The target was a bacterial histidine kinase, or possibly a single domain of one, and the binder was a helical minibinder of 63 residues.

Target sequence: MSAKVILYVEDNEFNRKIVRDLLKRTKYELIEAHDGEAGVATAIEKKPDLILMDIQLPKISGMEAMRRIRSEESMAETPIIAITSFALSGDDVKAKEAGATAYLAKPYSPFDLLKAIRSLLPEA

Starting binder: HYEEYKRAFEIAKELFKNESLENAFSYAMGYFADMIADPEAYKGLSEEEVKEKLRKVRKELRQ

The two are predicted to dock like this:
């Protein structure tokens, strides 16, 4: 069976390392982007099965990145989990308007992340 | 297991109080990821044992 591909857009190296390690224990394949512009380009080029989008990104924000990704017709149905910052109210509504399928607020546990991914993208 | 994660995060915030909140979050995430991979090794840990695990996570992330 072909692996499901997850794109993780995150500028923090520690967070990328942790999620990379976490997903090694799963059947998901992980690809990464380090800023919002790279995230959009990679999403359009690679057409991942799910996107993890940190909202606080350099270059363009995760909100803007999601809007650009959703303007691509082939990405209209791709699940996007928005990852928000620690203490922001209303980000869930803004993330949904920008094209997010779901959201996770920091601090979240690895269990919360895996549960959110599996609910939107069952493992093969 | 939210309470176990919350405990680890609170310990990380205090142990690494000279670092950013984002770093403490990363270390707690790494700790919990390791716990998921080997739950028997994380049963009944004292606060000092949690600190040792968190220090190990920090060291690995900074390499």
């Amino acid at each position: 069976m072909s692996a499901k591909v997850i794109l993780y857009v995150e500028d923090n190296e520690f967070n990328r390392k942790i999620v990379r390690d976490l997903l090694k224990r799963t059947k998901y394949e992980l690809i990464e982007a380090h800023d919002g512009e790279a995230g959009v380009a990679t999403a359009i080029e690679k057409k991942p099965d799910l996107i993890l989008m940190d909202i606080q990104l350099p270059k363009i924000s995760g909100m803007e990145a999601m809007r650009r990704i959703r303007s691509e017709e082939s990405m209209a149905e791709t699940p996007i989990i928005a990852i928000t910052s620690f203490a922001l109210s209303g980000d869930d509504v803004k993330a949904k308007e920008a094209g997010a399928t779901a959201y996770l607020a920091k601090p979240y546990s690895p269990f919360d992340l895996l549960k959110a991914i599996r609910s939107l993208l069952p493992e093969a | 297991h939210y309470e176990e994660y919350k405990r680890a995060f609170e310990i990380a915030k205090e142990l690494f109080k000279n670092e950013s909140l984002e770093n403490a979050f990363s270390y707690a995430m790494g700790y919990f990821a390791d716990m998921i991979a080997d739950p028997e090794a994380y049963k009944g840990l004292s606060e000092e044992e949690v600190k040792e695990k968190l220090r190990k996570v920090r060291k690995e992330l900074r390499q």

The site took in a helical face of the target bearing Phe14, Asn15, Lys17 and Ile18, the loop residue Phe86, and a loop running from Lys106 through Ser109 into a helix at Pro110 and Phe111. The binder's second helix made most of the starting contacts, with its first and third helices supplying the rest. All structures here were modeled, and every binding outcome is a prediction computed from them, not a measurement.

## Mutant 1: Phe25Leu

Phe25Leu, in the binder's second helix, ranked worse than the starting design, the first incumbent. Phe25 had rested against target Phe86, Lys106, Pro107 and Tyr108, whereas the leucine mutant could not be placed reliably on the target. Leucine is hydrophobic but smaller and not flat, so this patch may need the broad face of a ring.

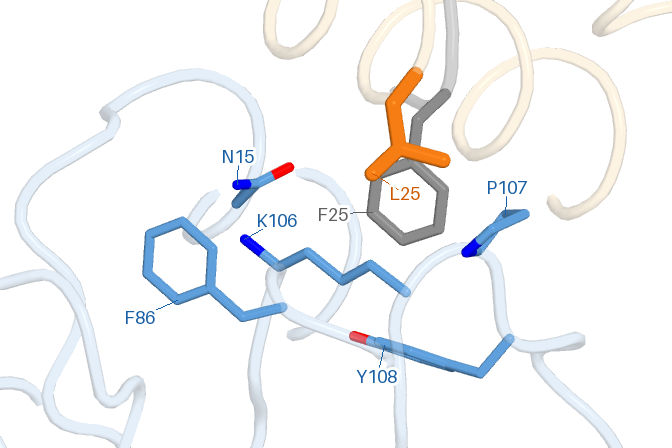
Phe25Leu, with the old side chain in gray, the new one in orange, and target Asn15, Phe86, Lys106, Pro107 and Tyr108 in blue. Each close-up shows one of several predicted models, with close polar atoms joined by dashes; a bond that most other predictions lack is treated as absent in the text.

## Mutant 2: Phe32Ile

Further along the second helix, Phe32Ile scored about level with the incumbent and was not kept. The phenylalanine had touched target Ser109 and Pro110. Isoleucine touched Pro110 and Phe111, and binder Met35 also reached Phe111. One set of largely nonpolar contacts seems to have replaced another of similar value.

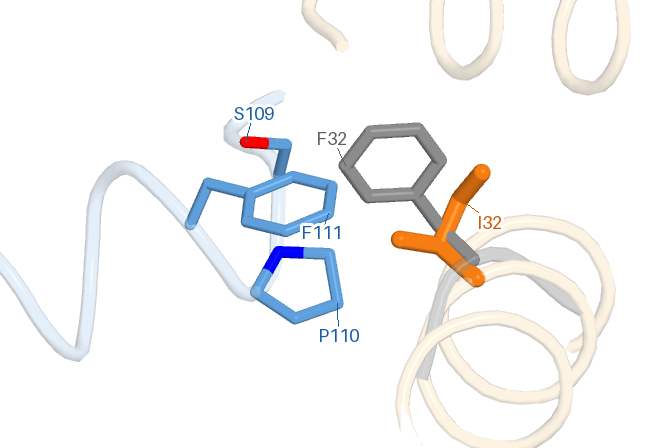
Phe32Ile beside target Ser109, Pro110 and Phe111.

## Mutant 3: Phe32Trp

Phe32Trp left the ranking essentially unchanged, and the incumbent stayed. The larger ring preserved the contacts with target Ser109 and Pro110 and extended to Phe111. There was evidently room for bulk here, but covering more of the target brought no clear predicted gain.

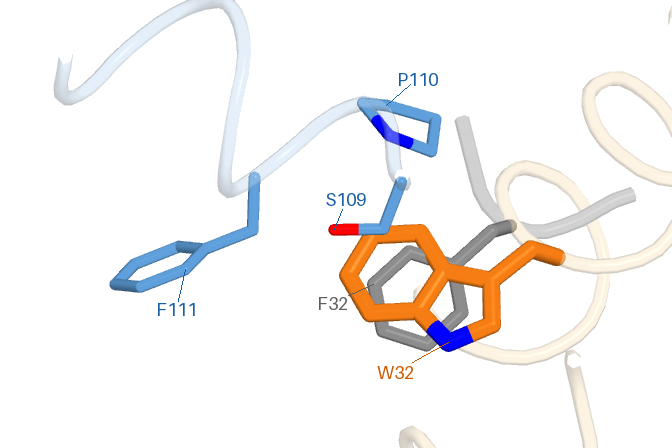
Phe32Trp with target Ser109, Pro110 and Phe111.

## Mutant 4: Phe25Tyr

The Phe25Tyr mutant was predicted to bind more weakly than the incumbent. Tyrosine adds only a hydroxyl to the ring that had lain against target Phe86 and Lys106 through Tyr108, yet no trustworthy bound arrangement emerged. A polar group at the ring's tip may have been crowded, or buried without a hydrogen-bond partner.

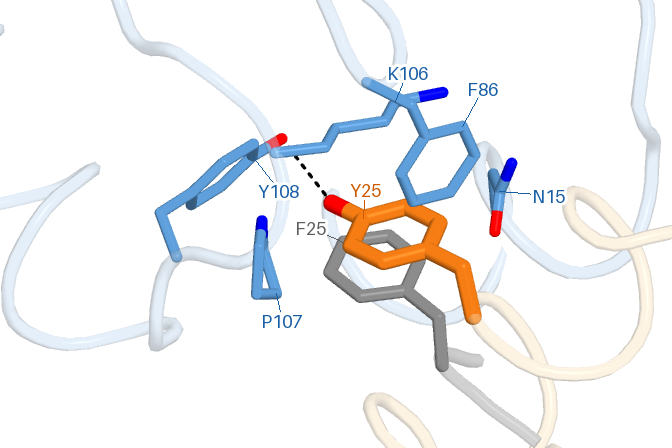
Phe25Tyr among target Asn15, Phe86, Lys106, Pro107 and Tyr108.

## Mutant 5: Asn23Trp

Asn23Trp, in the second helix, scored below the incumbent. Asn23 had leaned on target Phe14, and an indole could in principle stack with that ring. The mutant's position on the target was uncertain, however, so no such pairing could be established. A small polar side chain may suit this spot better.

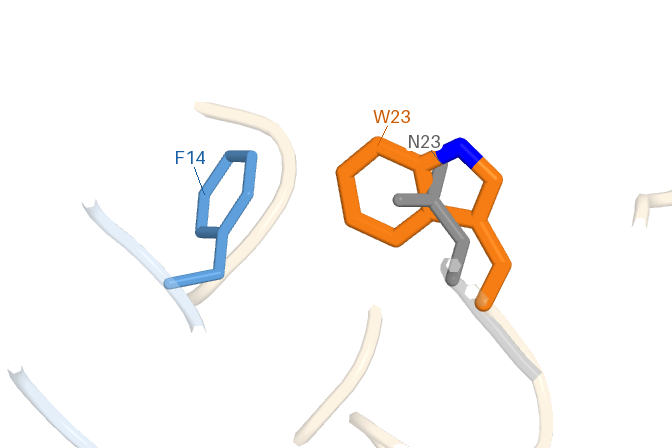
Asn23Trp next to target Phe14.

## Mutant 6: Asn23Val

Asn23Val gave a predicted loss against the incumbent. The model did not settle on a dependable complex, leaving the fate of the contact with target Phe14 unknown. Valine is close to asparagine in size, so bulk alone could not explain both results here. Loss of the polar amide was a plausible shared cause.

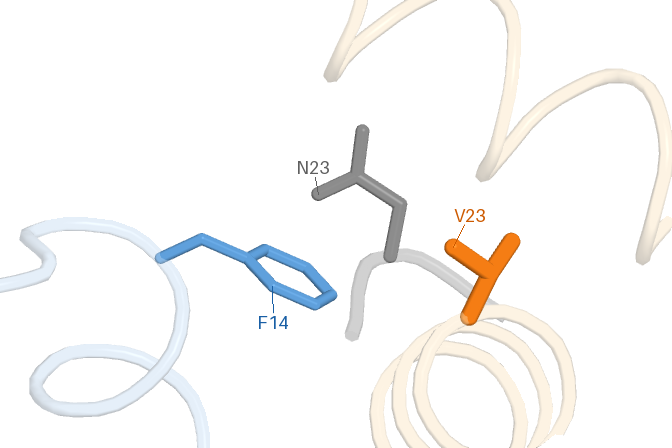
Asn23Val next to target Phe14.

## Mutant 7: Glu22Gly

With Glu22Gly in its second helix, the binder ranked worse than the incumbent. Glu22 had formed a salt bridge with target Lys106 and a hydrogen bond with Asn15. Glycine has no side chain to supply either, and the mutant could not be docked with confidence. Losing these polar anchors probably mattered, and glycine may also have loosened the helix.

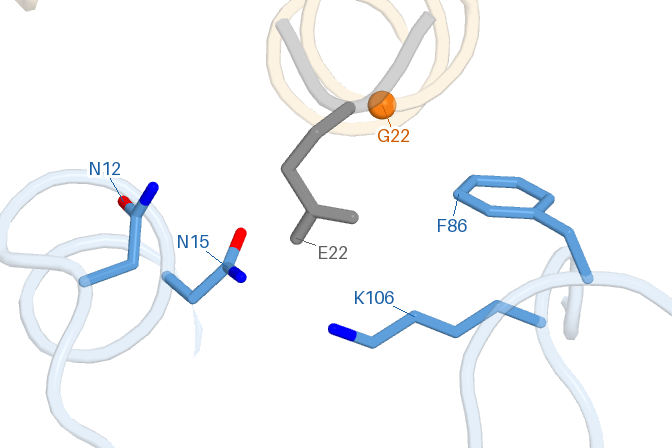
Glu22Gly with target Asn12, Asn15, Phe86 and Lys106.

## Mutant 8: Phe25Val

Phe25Val scored far below the incumbent. No reliable complex was obtained, but valine is probably too short to span target Phe86 and Lys106 through Tyr108 as the ring had done. It also branches close to the backbone, which suits helices poorly. Either could explain a steeper predicted loss than with leucine.

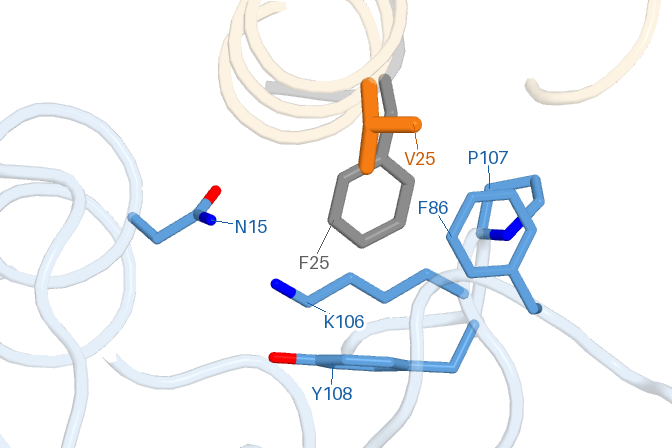
Phe25Val among target Asn15, Phe86, Lys106, Pro107 and Tyr108.

## Mutant 9: Phe25Trp

Phe25Trp ranked on a par with the incumbent and was not carried forward. Tryptophan kept the contacts with target Lys106, Pro107 and Tyr108, gave up Phe86, and hydrogen-bonded to the Tyr108 backbone. Binder Tyr5 lost its own hydrogen bond and packing with Tyr108, while binder Glu22 lost its bond to Asn15 but met Phe86. Binder Tyr2 and Phe32 picked up target Phe111 and Leu22, respectively. These shifts apparently canceled out, consistent with position 25 accepting a large aromatic side chain without a hydroxyl at its tip.

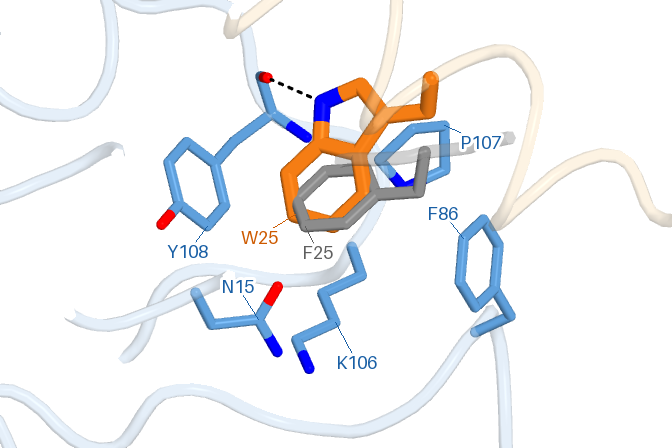
Phe25Trp among target Asn15, Phe86, Lys106, Pro107 and Tyr108.

## Mutant 10: Arg62Lys

Arg62Lys, in the third helix, made no appreciable difference to predicted binding, so the incumbent stood. Both side chains lay against target Phe14. Each carries a positive charge on a long, flexible stem, and the contact did not seem to depend on arginine's particular head group.

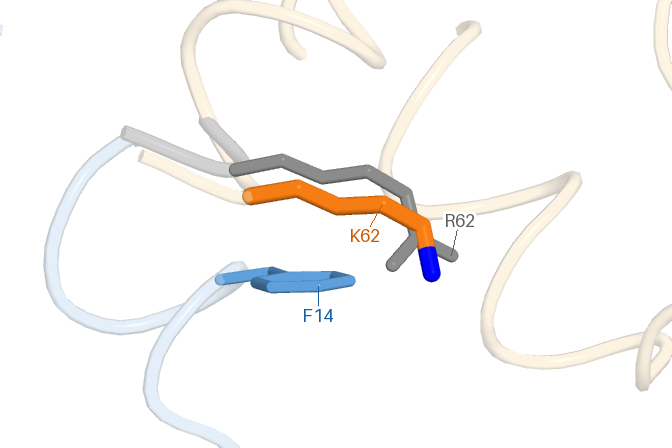
Arg62Lys beside target Phe14.

## Mutant 11: Tyr5Met

Tyr5Met, in the first helix, ranked better than the incumbent and replaced it. Tyr5 had contacted target Pro107 through Pro110 and hydrogen-bonded to the Tyr108 backbone. Methionine touched only Tyr108 and Ser109 and made no such bond, so the contacts alone did not explain the predicted gain. A flexible, nonpolar side chain may fit this loop more easily, without the cost of stripping water from a hydroxyl.

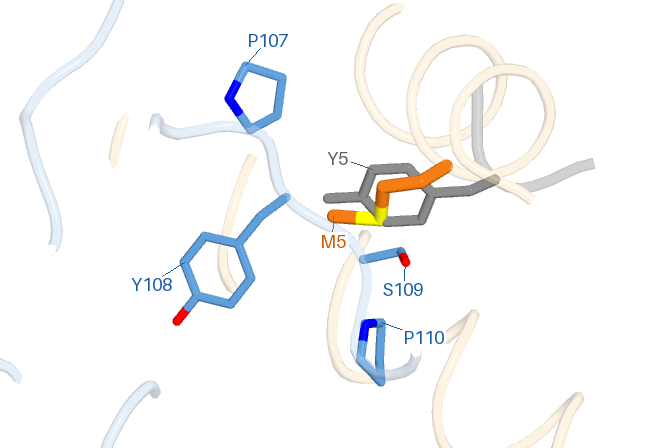
Tyr5Met with target Pro107, Tyr108, Ser109 and Pro110.

## Mutant 12: Glu22Trp

Added to the Tyr5Met incumbent, Glu22Trp produced a large predicted loss. Glu22 had sat near the like charges of target Glu10 and Asp54 while bonding to Asn15 and Lys106. Tryptophan would remove that repulsion along with the salt bridge, and the mutant had no well-defined placement. Together with the glycine result, this suggested that the carboxylate was worth more than it cost. The indole's bulk may have added to the penalty.

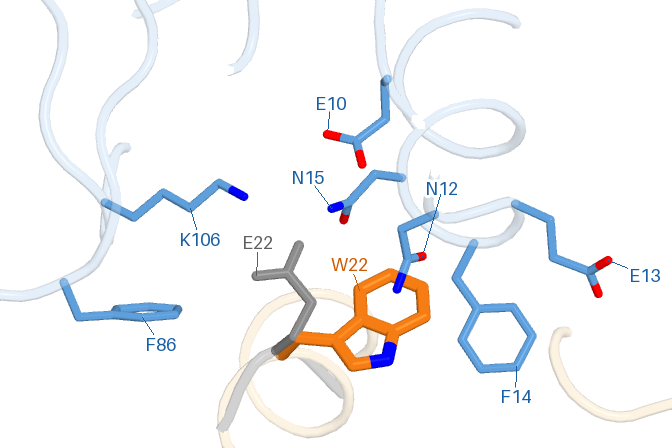
Glu22Trp laid onto the earlier design's pose, with target Glu10, Asn12, Glu13, Phe14, Asn15, Phe86 and Lys106.

## Mutant 13: Ala33Val

Ala33Val, in the second helix, was predicted to bind more tightly than the incumbent and was carried forward with Tyr5Met. Alanine had only grazed target Arg25 and Pro110, whereas valine sat against Pro110. Its extra methyl groups probably filled spare space beside the nonpolar proline ring.

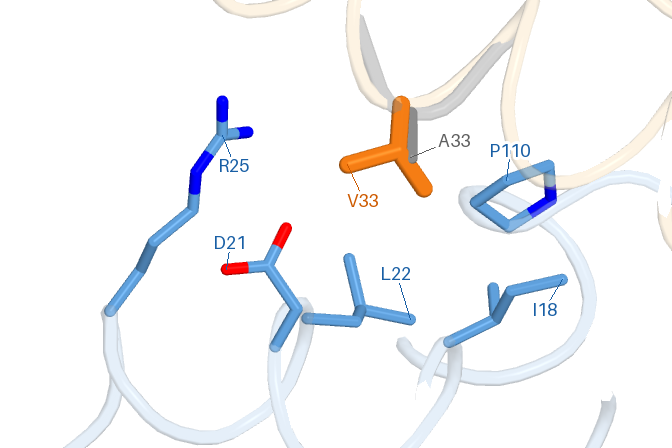
Ala33Val with target Ile18, Asp21, Leu22, Arg25 and Pro110.

## Mutant 14: Phe32Met

Phe32Met scored far above the incumbent and was retained alongside Tyr5Met and Ala33Val. In this background Phe32 had touched target Ser109, Pro110 and Phe111, and methionine kept the latter two. Binder Met35 gained contact with Phe111, while binder Glu22 and Asn23 drew away from target Asn12 and Phe14, respectively.

Isoleucine at position 32 had given much the same local contacts with no predicted gain, so those contacts did not account for the result. Methionine's unbranched chain may follow the surface more closely. Isoleucine and tryptophan were tried before Met5 and Val33 were present, though, so the background could also have contributed.

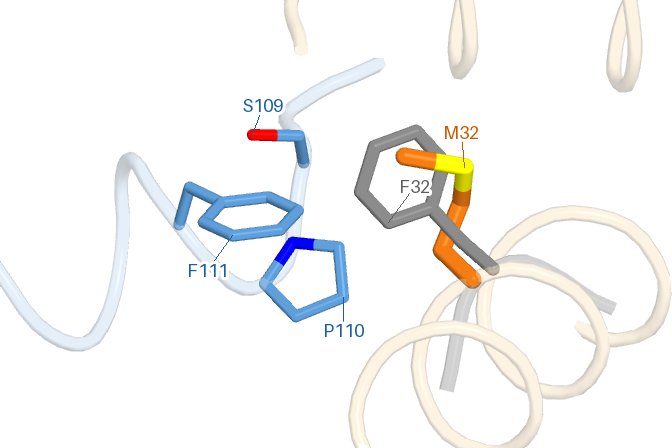
Phe32Met beside target Ser109, Pro110 and Phe111.

## Mutant 15: Glu10Asn

Glu10Asn, in the binder's first helix, ranked about the same as the incumbent and was dropped. Neither side chain made lasting contact with the target, which probably explains why removing the charge mattered so little.

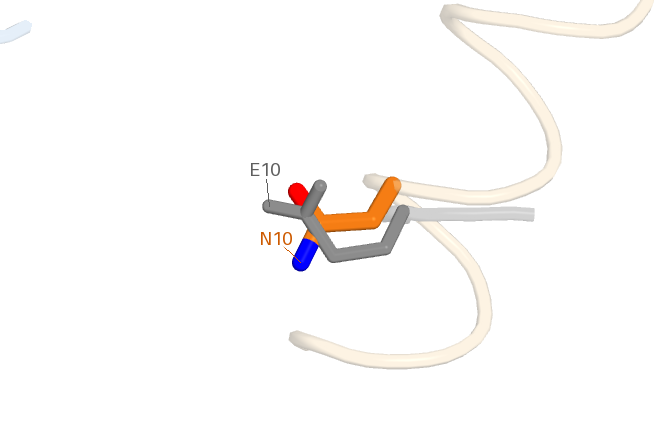
Glu10Asn on the binder, with no target residue near enough to be drawn.

## Mutant 16: Ile36Arg

The second-helix mutation Ile36Arg ranked worse than the incumbent. Isoleucine had covered target Pro110 and Phe111. Arginine kept only Phe111 and brought its positive charge close to target Arg118. Elsewhere, binder Asn23 regained target Phe14, and binder Asp34 no longer lay near the like charge of target Asp21. Those changes apparently could not offset the reduced nonpolar packing and the new repulsion.

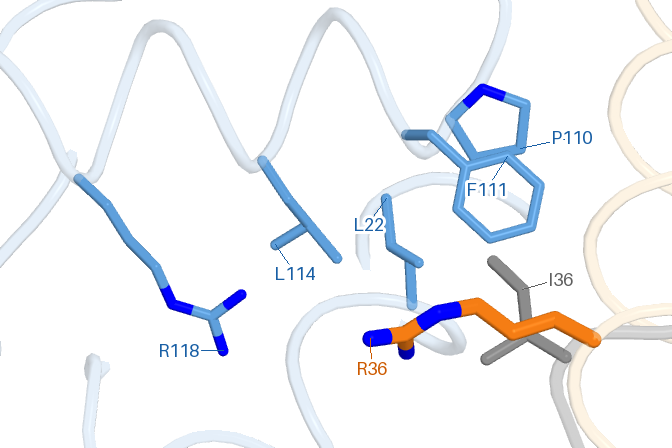
Ile36Arg with target Leu22, Pro110, Phe111, Leu114 and Arg118.

## Mutant 17: Ala37Gln

Ala37Gln, also in the second helix, scored roughly even with the incumbent and was not adopted. Alanine had just brushed target Arg25, and the longer glutamine made fuller contact with it. Touching a flexible, charged side chain may have offered too little to shift the prediction.

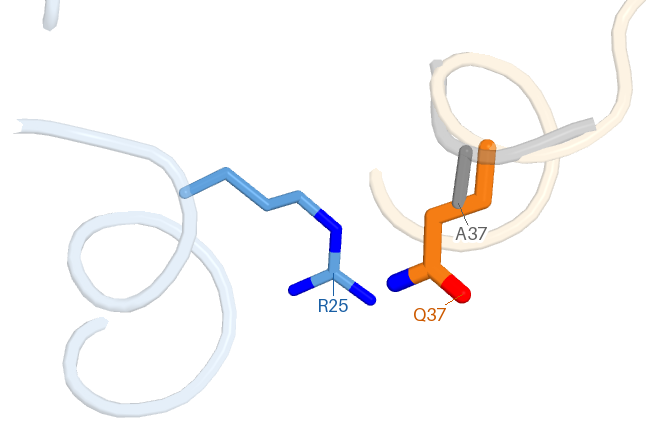
Ala37Gln beside target Arg25.

## The final design

The best design of the series carried Tyr5Met, Phe32Met and Ala33Val. It ranked far better than the start, and its interface was modeled with confidence.

Final binder: HYEEMKRAFEIAKELFKNESLENAFSYAMGYMVDMIADPEAYKGLSEEEVKEKLRKVRKELRQ

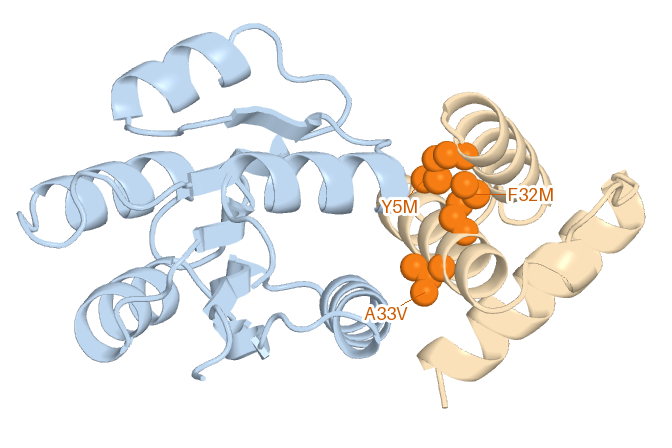
The whole final complex, with the target in pale blue, the binder in pale orange, and the side chains that differ from the start as orange spheres.

## What this target wants from a binder

The predictions favored two anchors on the binder's second helix. Position 25 needed a broad aromatic side chain, phenylalanine or tryptophan, against target Lys106 through Tyr108. Position 22 did best as glutamate, paired with target Lys106 and Asn15 despite the acidic residues nearby.

Around target Tyr108 through Phe111, the predictions favored medium-sized nonpolar side chains: methionine at binder positions 5 and 32, valine at 33 and isoleucine at 36. Binder Phe9, Leu21, Ser26, Tyr27, Met29 and Leu61 also supported the modeled interface, around target Phe86 and the helix bearing Phe14, but their preferences were not tested.

The changes to avoid, by these predictions, were leucine, valine or tyrosine at 25, glycine or tryptophan at 22, valine or tryptophan in place of Asn23, and arginine at 36 near target Arg118. The mutations tried at binder positions 10, 37 and 62 were about neutral. Extra contacts alone were a poor guide to rank, since both favored methionines touched less of the target than the rings they replaced.